The target was a SpoVT-AbrB domain-containing protein from Thermoprotei: MTRRVEKRLRIRRTSVVPPGQVRLNPKTIKYLKLDDKVEIVIAGKKRLILKVLSMDDIPENEVWGNEKEMREYGIADYTIATCRAPLKSHEVTKREA

The starting binder was this nanobody, numbered sequentially along its chain: QVQLQESGGGLVQAGGSLRLSCAVSGIAVSSVSMYWYRQAPGKQRELVAIIQKNGTPLYADSAKGRFTISRDNTKNTVYLQMDNLKPEDTAVYYCNARRGSSSYWGQGTQVTVSS

A model of the two together, with the target as the first chain:
Amino acid sequence: MTRRVEKRLRIRRTSVVPPGQVRLNPKTIKYLKLDDKVEIVIAGKKRLILKVLSMDDIPENEVWGNEKEMREYGIADYTIATCRAPLKSHEVTKREA
Amino acid sequence: QVQLQESGGGLVQAGGSLRLSCAVSGIAVSSVSMYWYRQAPGKQRELVAIIQKNGTPLYADSAKGRFTISRDNTKNTVYLQMDNLKPEDTAVYYCNARRGSSSYWGQGTQVTVSS
Repeated sequence: MTRRVEKRLRIRRTSVVPPGQVRLNPKTIKYLKLDDKVEIVIAGKKRLILKVLSMDDIPENEVWGNEKEMREYGIADYTIATCRAPLKSHEVTKREA
Repeated sequence: QVQLQESGGGLVQAGGSLRLSCAVSGIAVSSVSMYWYRQAPGKQRELVAIIQKNGTPLYADSAKGRFTISRDNTKNTVYLQMDNLKPEDTAVYYCNARRGSSSYWGQGTQVTVSS
């Protein structure tokens, strides 16, 4: 069984990032071996699969997400989440609960 | 030594315009992403606009369509043109640069929008 590379990142909420996507440092994208999407695992219940785009100079330990979208999921600013490449699947992944 | 100095704030009536400047020394504004933040009394500091290394801007929802971030690499200065100002835009505005693990801030410039 091949384990996915994972990293714990601090979520920053901002309206400069549109809903449905997150921004990451290019080095973090490379480390996690991301293509166009990232899986974000929030402790307690939820997995999110969001489009990923790079942004230079974002701290390597942060992931920037949309303010309203994160609030709707009950994700506070500075929340720590596990981030990893999604398993091979379509754009919308059926979540396991 | 990296230094940032904001200017151009002031008192303006709703619907008016202001242009903020951030004079930068010690780092080229074209070599990093440059940021504008603001902080209103009793609120958290919020990101308003970014001009990325490649010159591409990003805007918060509150700024889209009204604010324009730009830079002048010859003067090593970043600008925030603010049009159609609203009382909700009242805040101290801060310029920010990041290089590696370091973050550099100006002292801020007050913008006050009266109704």

Nothing was measured at the bench; every structure and every effect on binding was a computed prediction.

## Variant 1: S33M+K53Y

In the starting binder, our first reference, S33 in CDR1 made a backbone hydrogen bond to target D57, and K53 in CDR2 rested against target D56. When introduced into this binder, S33M+K53Y impaired predicted binding, and the reference stood. The variant could not be placed reliably on the target. Two bulkier, greasier side chains and one less positive charge probably suited these aspartates poorly.

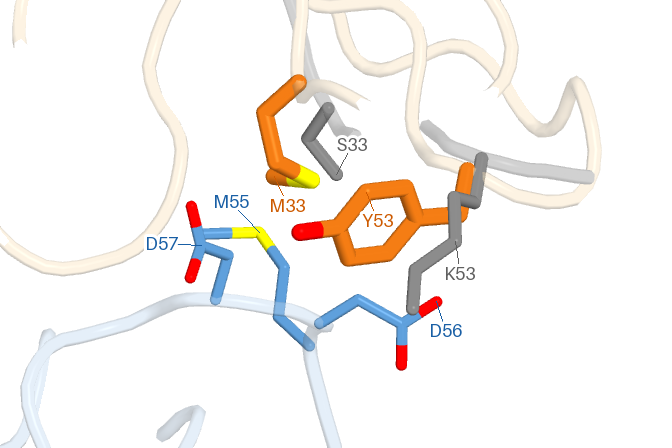
S33M+K53Y beside target M55, D56 and D57, with old side chains in gray, new ones in orange and target residues in blue. Each close-up shows one of several predicted models, with close polar atoms joined by dashes; only those that persist from model to model count as bonds in the text.

## Variant 2: K53R+Y59L

Binder K53 lay against target D56, while Y59, also in CDR2, only grazed target S15 and V16. Put simply, K53R+Y59L was predicted to make the binder stick more tightly, and this became the reference. R53 kept the contact with target D56 and added a salt bridge to D57, whereas binder L59 stayed peripheral. Arginine's broad, charged tip pairs well with carboxylates, a plausible explanation, though neither mutation was tried alone.

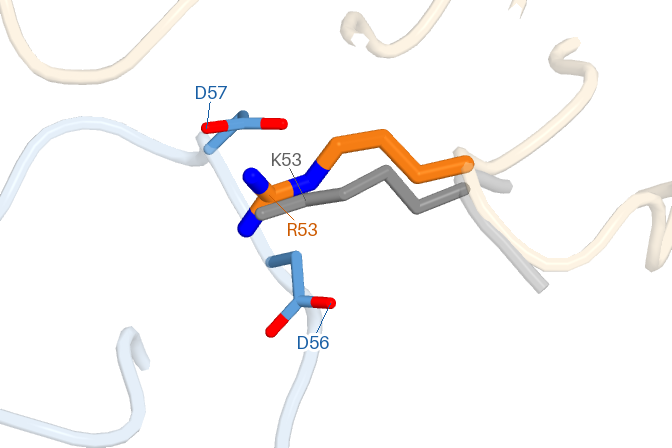
K53R with target D56 and D57.

## Variant 3: I50D+R99K+G100N

Binder I50 in CDR2 leaned on target M55. In CDR3, R99 brushed target D57, and G100 made a backbone hydrogen bond to it. When you put I50D+R99K+G100N into the binder, predicted affinity fell steeply, so none was kept. No dependable model of the complex emerged. A charge beside the target's hydrophobic methionine may have been costly, as may the loss of glycine's flexibility.

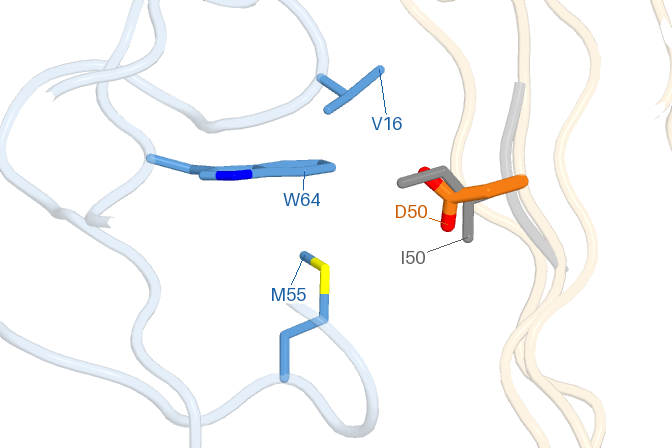
I50D, overlaid on the reference pose, with target V16, M55 and W64.

## Variant 4: V32L+I50V

Here binder V32 in CDR1 scarcely reached target D57, and I50 sat against target M55. For predicted binding, V32L+I50V was highly beneficial, giving a new reference. L32 made no lasting target contact, and V50 still met the methionine. But notice the gains elsewhere: binder Y35 now touched target M55, and both Y35 and Q52 hydrogen-bonded to the backbone of target D56. The smaller valine may have let the surfaces settle closer, or the leucine may have adjusted CDR1; their shares could not be separated.

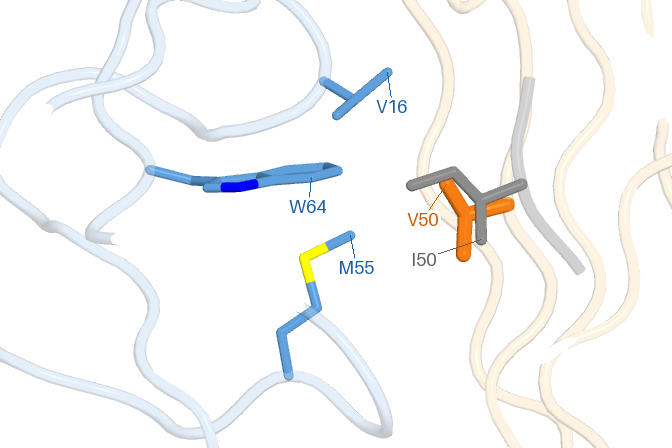
I50V with target V16, M55 and W64.

## Variant 5: Y35T+Q52S+N54K

Binder Y35 in CDR1 and Q52 in CDR2 both contacted target M55 and the D56 backbone, with the tyrosine also against target W64. Binder N54 just skimmed target D56. Should the binder carry Y35T+Q52S+N54K, the prediction went, its affinity would fall sharply. The reference stayed. The variant's placement was uncertain, but threonine and serine, although able to hydrogen-bond, were probably too short to reach the same partners.

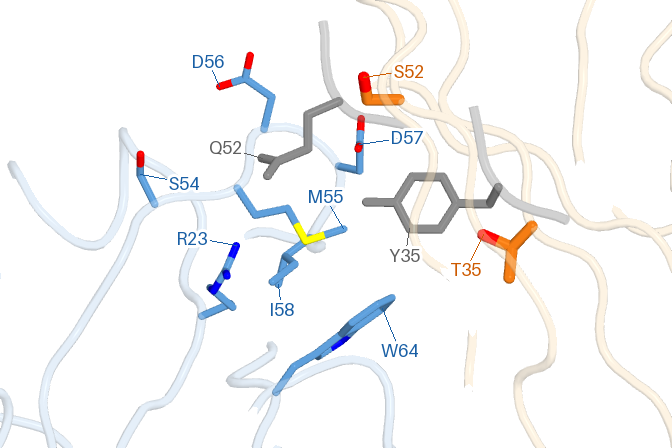
Y35T+Q52S with target residues including M55, D56 and W64.

## Variant 6: S33N+Y35V+R98N

Binder S33 hydrogen-bonded to target D57 and the D56 backbone. Y35 bonded to that same backbone while touching target M55 and W64, and R98 in CDR3 lay against target D57. Once introduced, S33N+Y35V+R98N severely impaired modelled binding and was dropped. There was no trustworthy structure to inspect. Still, valine offered neither tyrosine's ring nor its hydroxyl, and losing arginine may have weakened attraction to the acidic patch.

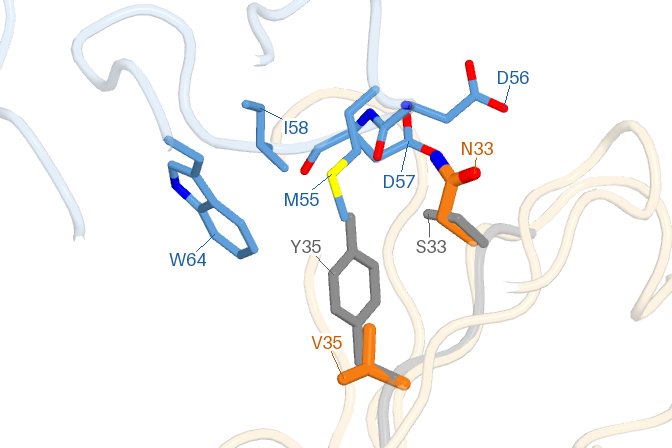
S33N+Y35V, overlaid on the reference pose, near target M55, D56, D57 and W64.

## Variant 7: Y35N+R53H+G100R

Binder Y35 spanned target M55, D56 and W64. R53 had a backbone hydrogen bond to target D56 and a salt bridge to D57, which also bonded to binder G100. In short, Y35N+R53H+G100R was predicted to make the binder stick far less tightly, leaving the reference in place. H53 hydrogen-bonded to target D56 but formed no salt bridge. Binder N35 and R100 found no stable partners, and S33 lost its hydrogen bonds, suggesting that these polar contacts depended on one another.

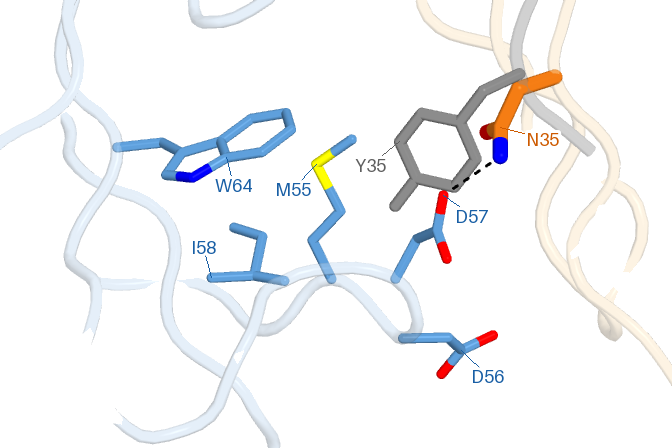
Y35N with target M55, D56, D57, I58 and W64.

## Variant 8: R53K+L58E

Binder R53 engaged target D56 and D57, while L58 in CDR2 nestled against target R23 and M55. When you put in R53K+L58E, computed affinity dropped a long way, and the pair was discarded. No bound arrangement was convincing. You might expect glutamate to pair with target R23, but any such benefit was perhaps outweighed by losing the binder's hydrophobic leucine, its arginine, or both.

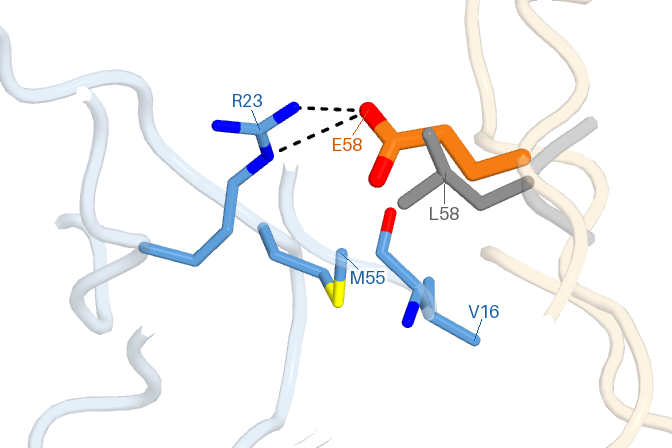
L58E with target V16, R23 and M55.

## Variant 9: R53K+L59Y

This pair restored two starting residues, replacing binder R53, which held target D56 and D57, and L59, which grazed target S15 and V16. For predicted binding, R53K+L59Y was very harmful, and the reference held. K53 only brushed target D56, while Y59 remained marginal. Binder V50 lost its contact with target M55, and binder Q52 and G100 lost hydrogen bonds. The likely lesson was that charge alone did not suffice: arginine's reach and shape may have steadied the wider interface.

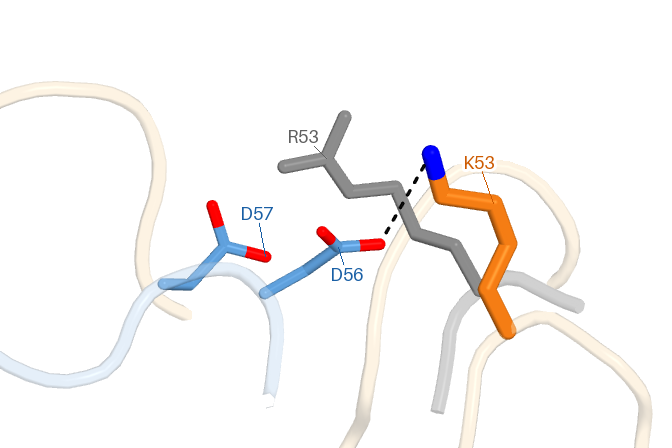
R53K with target D56 and D57.

## Variant 10: R53A+R99L

Two binder arginines changed here: R53, bonded to both target aspartates, and R99, in only glancing contact with target D57. Were the binder to carry R53A+R99L, its affinity was expected to fall greatly, so neither went forward. A53 hardly reached target D56. Binder R98 gained contact with target W64, but Y35 and V50 came away from target M55, and S33 lost its bond to target D57. Removing the salt bridge plausibly let the binder shift.

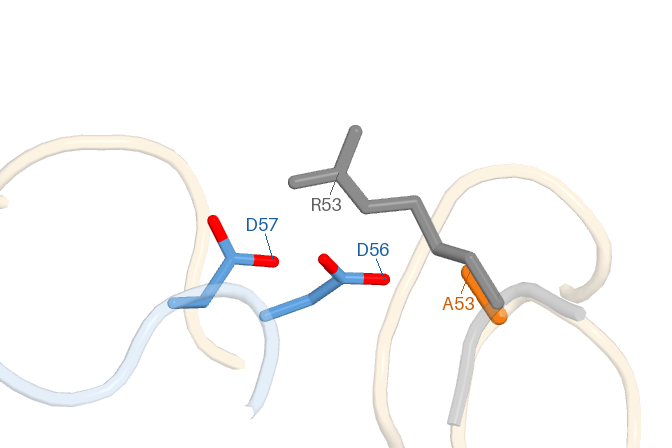
R53A with target D56 and D57.

## Variant 11: L59F+R98Y+G100H

Binder L59 skimmed target S15 and V16, while R98 rested on target D57 and G100 made a backbone hydrogen bond to it. When introduced together, L59F+R98Y+G100H impaired predicted binding, and the reference was retained. F59 stayed at the edge, and Y98 touched target D57 and P59. However, H100 had no persistent contact, binder S33 lost its hydrogen bonds, and V50 left target M55. Two new rings in CDR3 may have disturbed the fit around the aspartates.

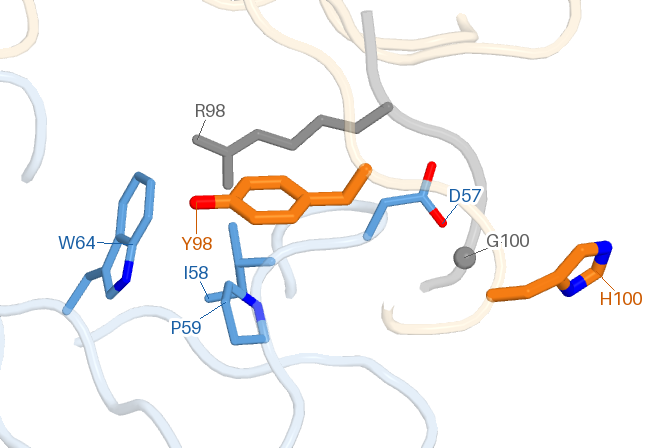
R98Y+G100H with target D57, I58, P59 and W64.

## Variant 12: Q52I+R53K+L59Y

All three sites lay in the binder's CDR2. Q52 touched target M55 and bonded to the D56 backbone, R53 held both aspartates, and L59 brushed target S15 and V16. Put simply, Q52I+R53K+L59Y made the modelled binder stick much less tightly, and it was set aside. The new residues made only faint contacts, I52 with target R23. Binder S33 and Y35 lost the target D56 backbone, and L58 lost target M55. Isoleucine's side chain could not replace glutamine's hydrogen bond, but the other two mutations had already fared badly without it.

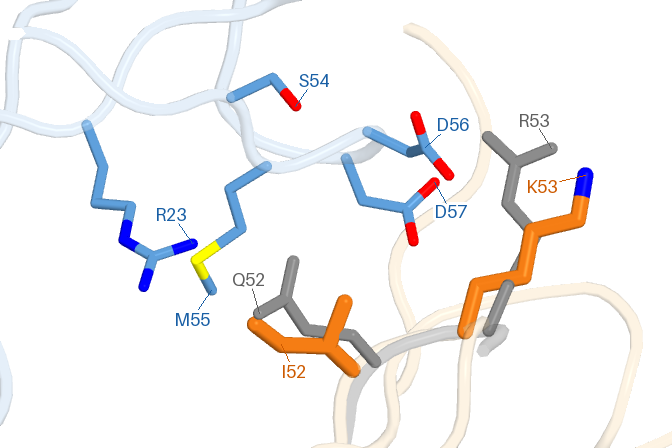
Q52I+R53K with target R23, S54, M55, D56 and D57.

## Variant 13: S33P+L58K

Binder S33 hydrogen-bonded to target D56 and D57, and L58 lay against target R23 and M55. When you put S33P+L58K into the binder, predicted affinity plunged, and the reference was unchanged. With no reliable complex, we could only reason from chemistry. Proline removed a hydroxyl and probably constrained CDR1, while lysine may have been repelled by the target's arginine.

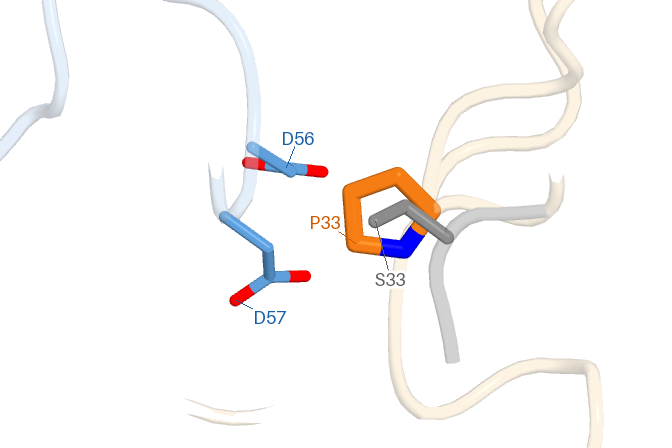
S33P, overlaid on the reference pose, with target D56 and D57.

## Variant 14: S31L+N54D+L59F

Binder S31 in CDR1 had no regular target partner. In CDR2, N54 lightly touched target D56, and L59 did the same with target S15 and V16. For computed binding, S31L+N54D+L59F was beneficial, and this variant became the reference. The new residues remained just as peripheral, and binder S33 even lost its bond to the backbone of target D56. The contacts did not explain the gain, and no single mutation could claim it.

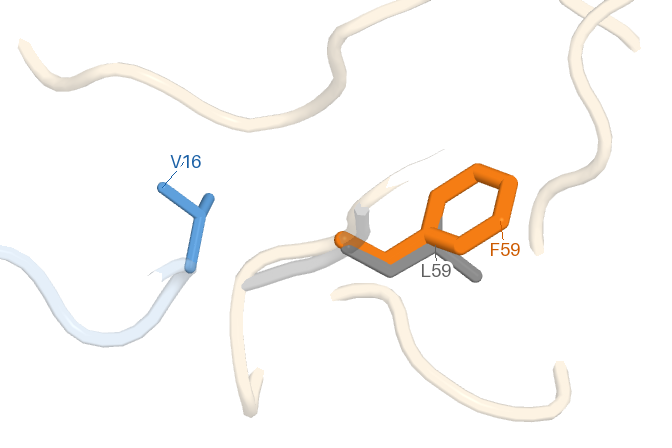
L59F with target V16.

## Variant 15: Y35Q+R98K

Binder Y35 now lay against target M55, I58 and W64 and bonded to the D56 backbone, while R98 leaned on target D57. Should the binder carry Y35Q+R98K, its affinity was predicted to fall markedly, so the reference remained. Q35 made no sustained contact, K98 merely grazed target D57 and P59, and binder G100 lost its hydrogen bond. A flexible amide was probably a poor substitute for an aromatic ring on this hydrophobic patch, though the lysine may have contributed too.

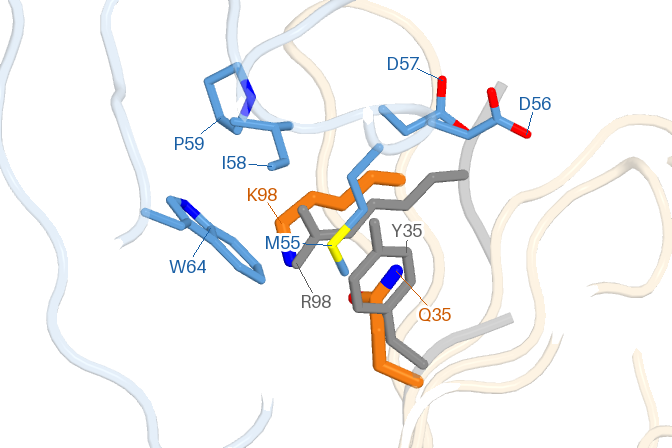
Y35Q+R98K with target M55, D56, D57, I58, P59 and W64.

## Variant 16: Y35A+V50Y+R53D

Binder Y35 covered that hydrophobic patch, V50 touched target M55, and R53 by now formed salt bridges with both target D56 and D57. When introduced into the reference, Y35A+V50Y+R53D greatly impaired predicted binding and was not kept. The binding geometry was unresolved. Any of the three could have hurt, by removing a ring, crowding the methionine or setting a negative charge against two others.

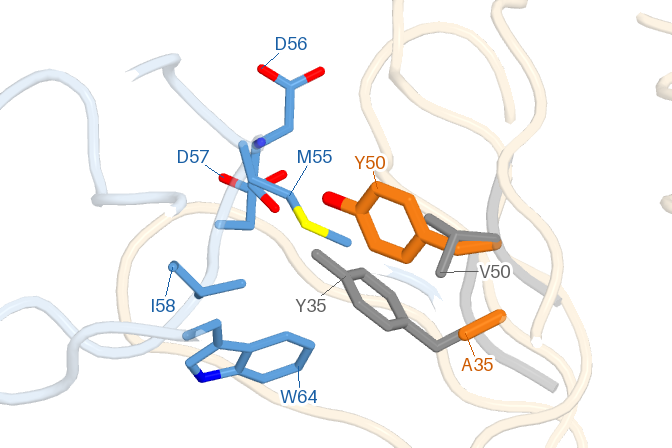
Y35A+V50Y, overlaid on the reference pose, near target M55, D56, I58 and W64.

## Variant 17: V50F+R53K

Binder V50 sat against target M55, and R53 paired with target D56 and D57. Simply put, V50F+R53K was predicted to make the binder stick far more weakly, and the reference stood. The variant found no well-defined position on the target. Phenylalanine, though hydrophobic, may have been too large, and lysine may again have failed to stand in for arginine.

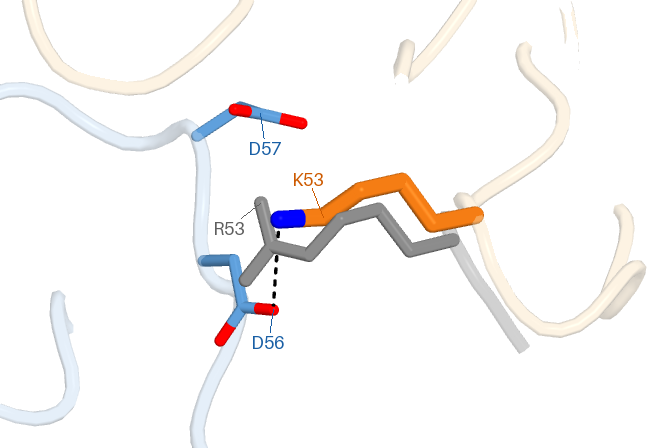
R53K beside target D56 and D57.

## What the predictions favored

The best design was variant 14, with far better predicted binding than the start. It carried S31L+V32L+I50V+K53R+N54D+Y59F, giving this sequence: QVQLQESGGGLVQAGGSLRLSCAVSGIAVSLLSMYWYRQAPGKQRELVAVIQRDGTPLFADSAKGRFTISRDNTKNTVYLQMDNLKPEDTAVYYCNARRGSSSYWGQGTQVTVSS

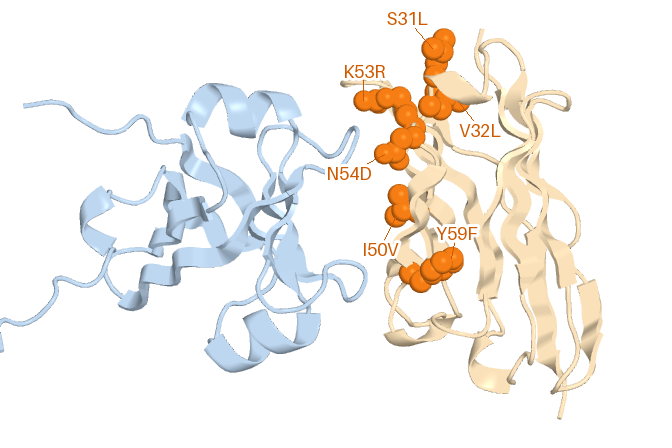
The whole final complex, with the target in pale blue, the binder in pale orange and side chains that differ from the start as orange spheres.

So what did this target want? At its acidic loop residues, D56 and D57, the predictions favored an arginine at binder position 53, supported by hydrogen bonds from a small polar S33, a longer Q52 and the backbone of G100, with R98 alongside.

At the target's hydrophobic M55, I58 and W64, they favored binder Y35, whose ring could cover the patch while it hydrogen-bonded to the target backbone. Around it they favored aliphatic side chains: a compact V50 and L58 against target M55, and framework L47 against target V16 and W64. Framework D61 added a backbone hydrogen bond to target S15, although neither framework position was varied.

Because mutations always came in groups, the warnings were inferences. The predictions disfavored variants that shrank Y35, replaced R53 even with lysine, put a ring or a charge at position 50, charged position 58, or gave up the small S33 or G100.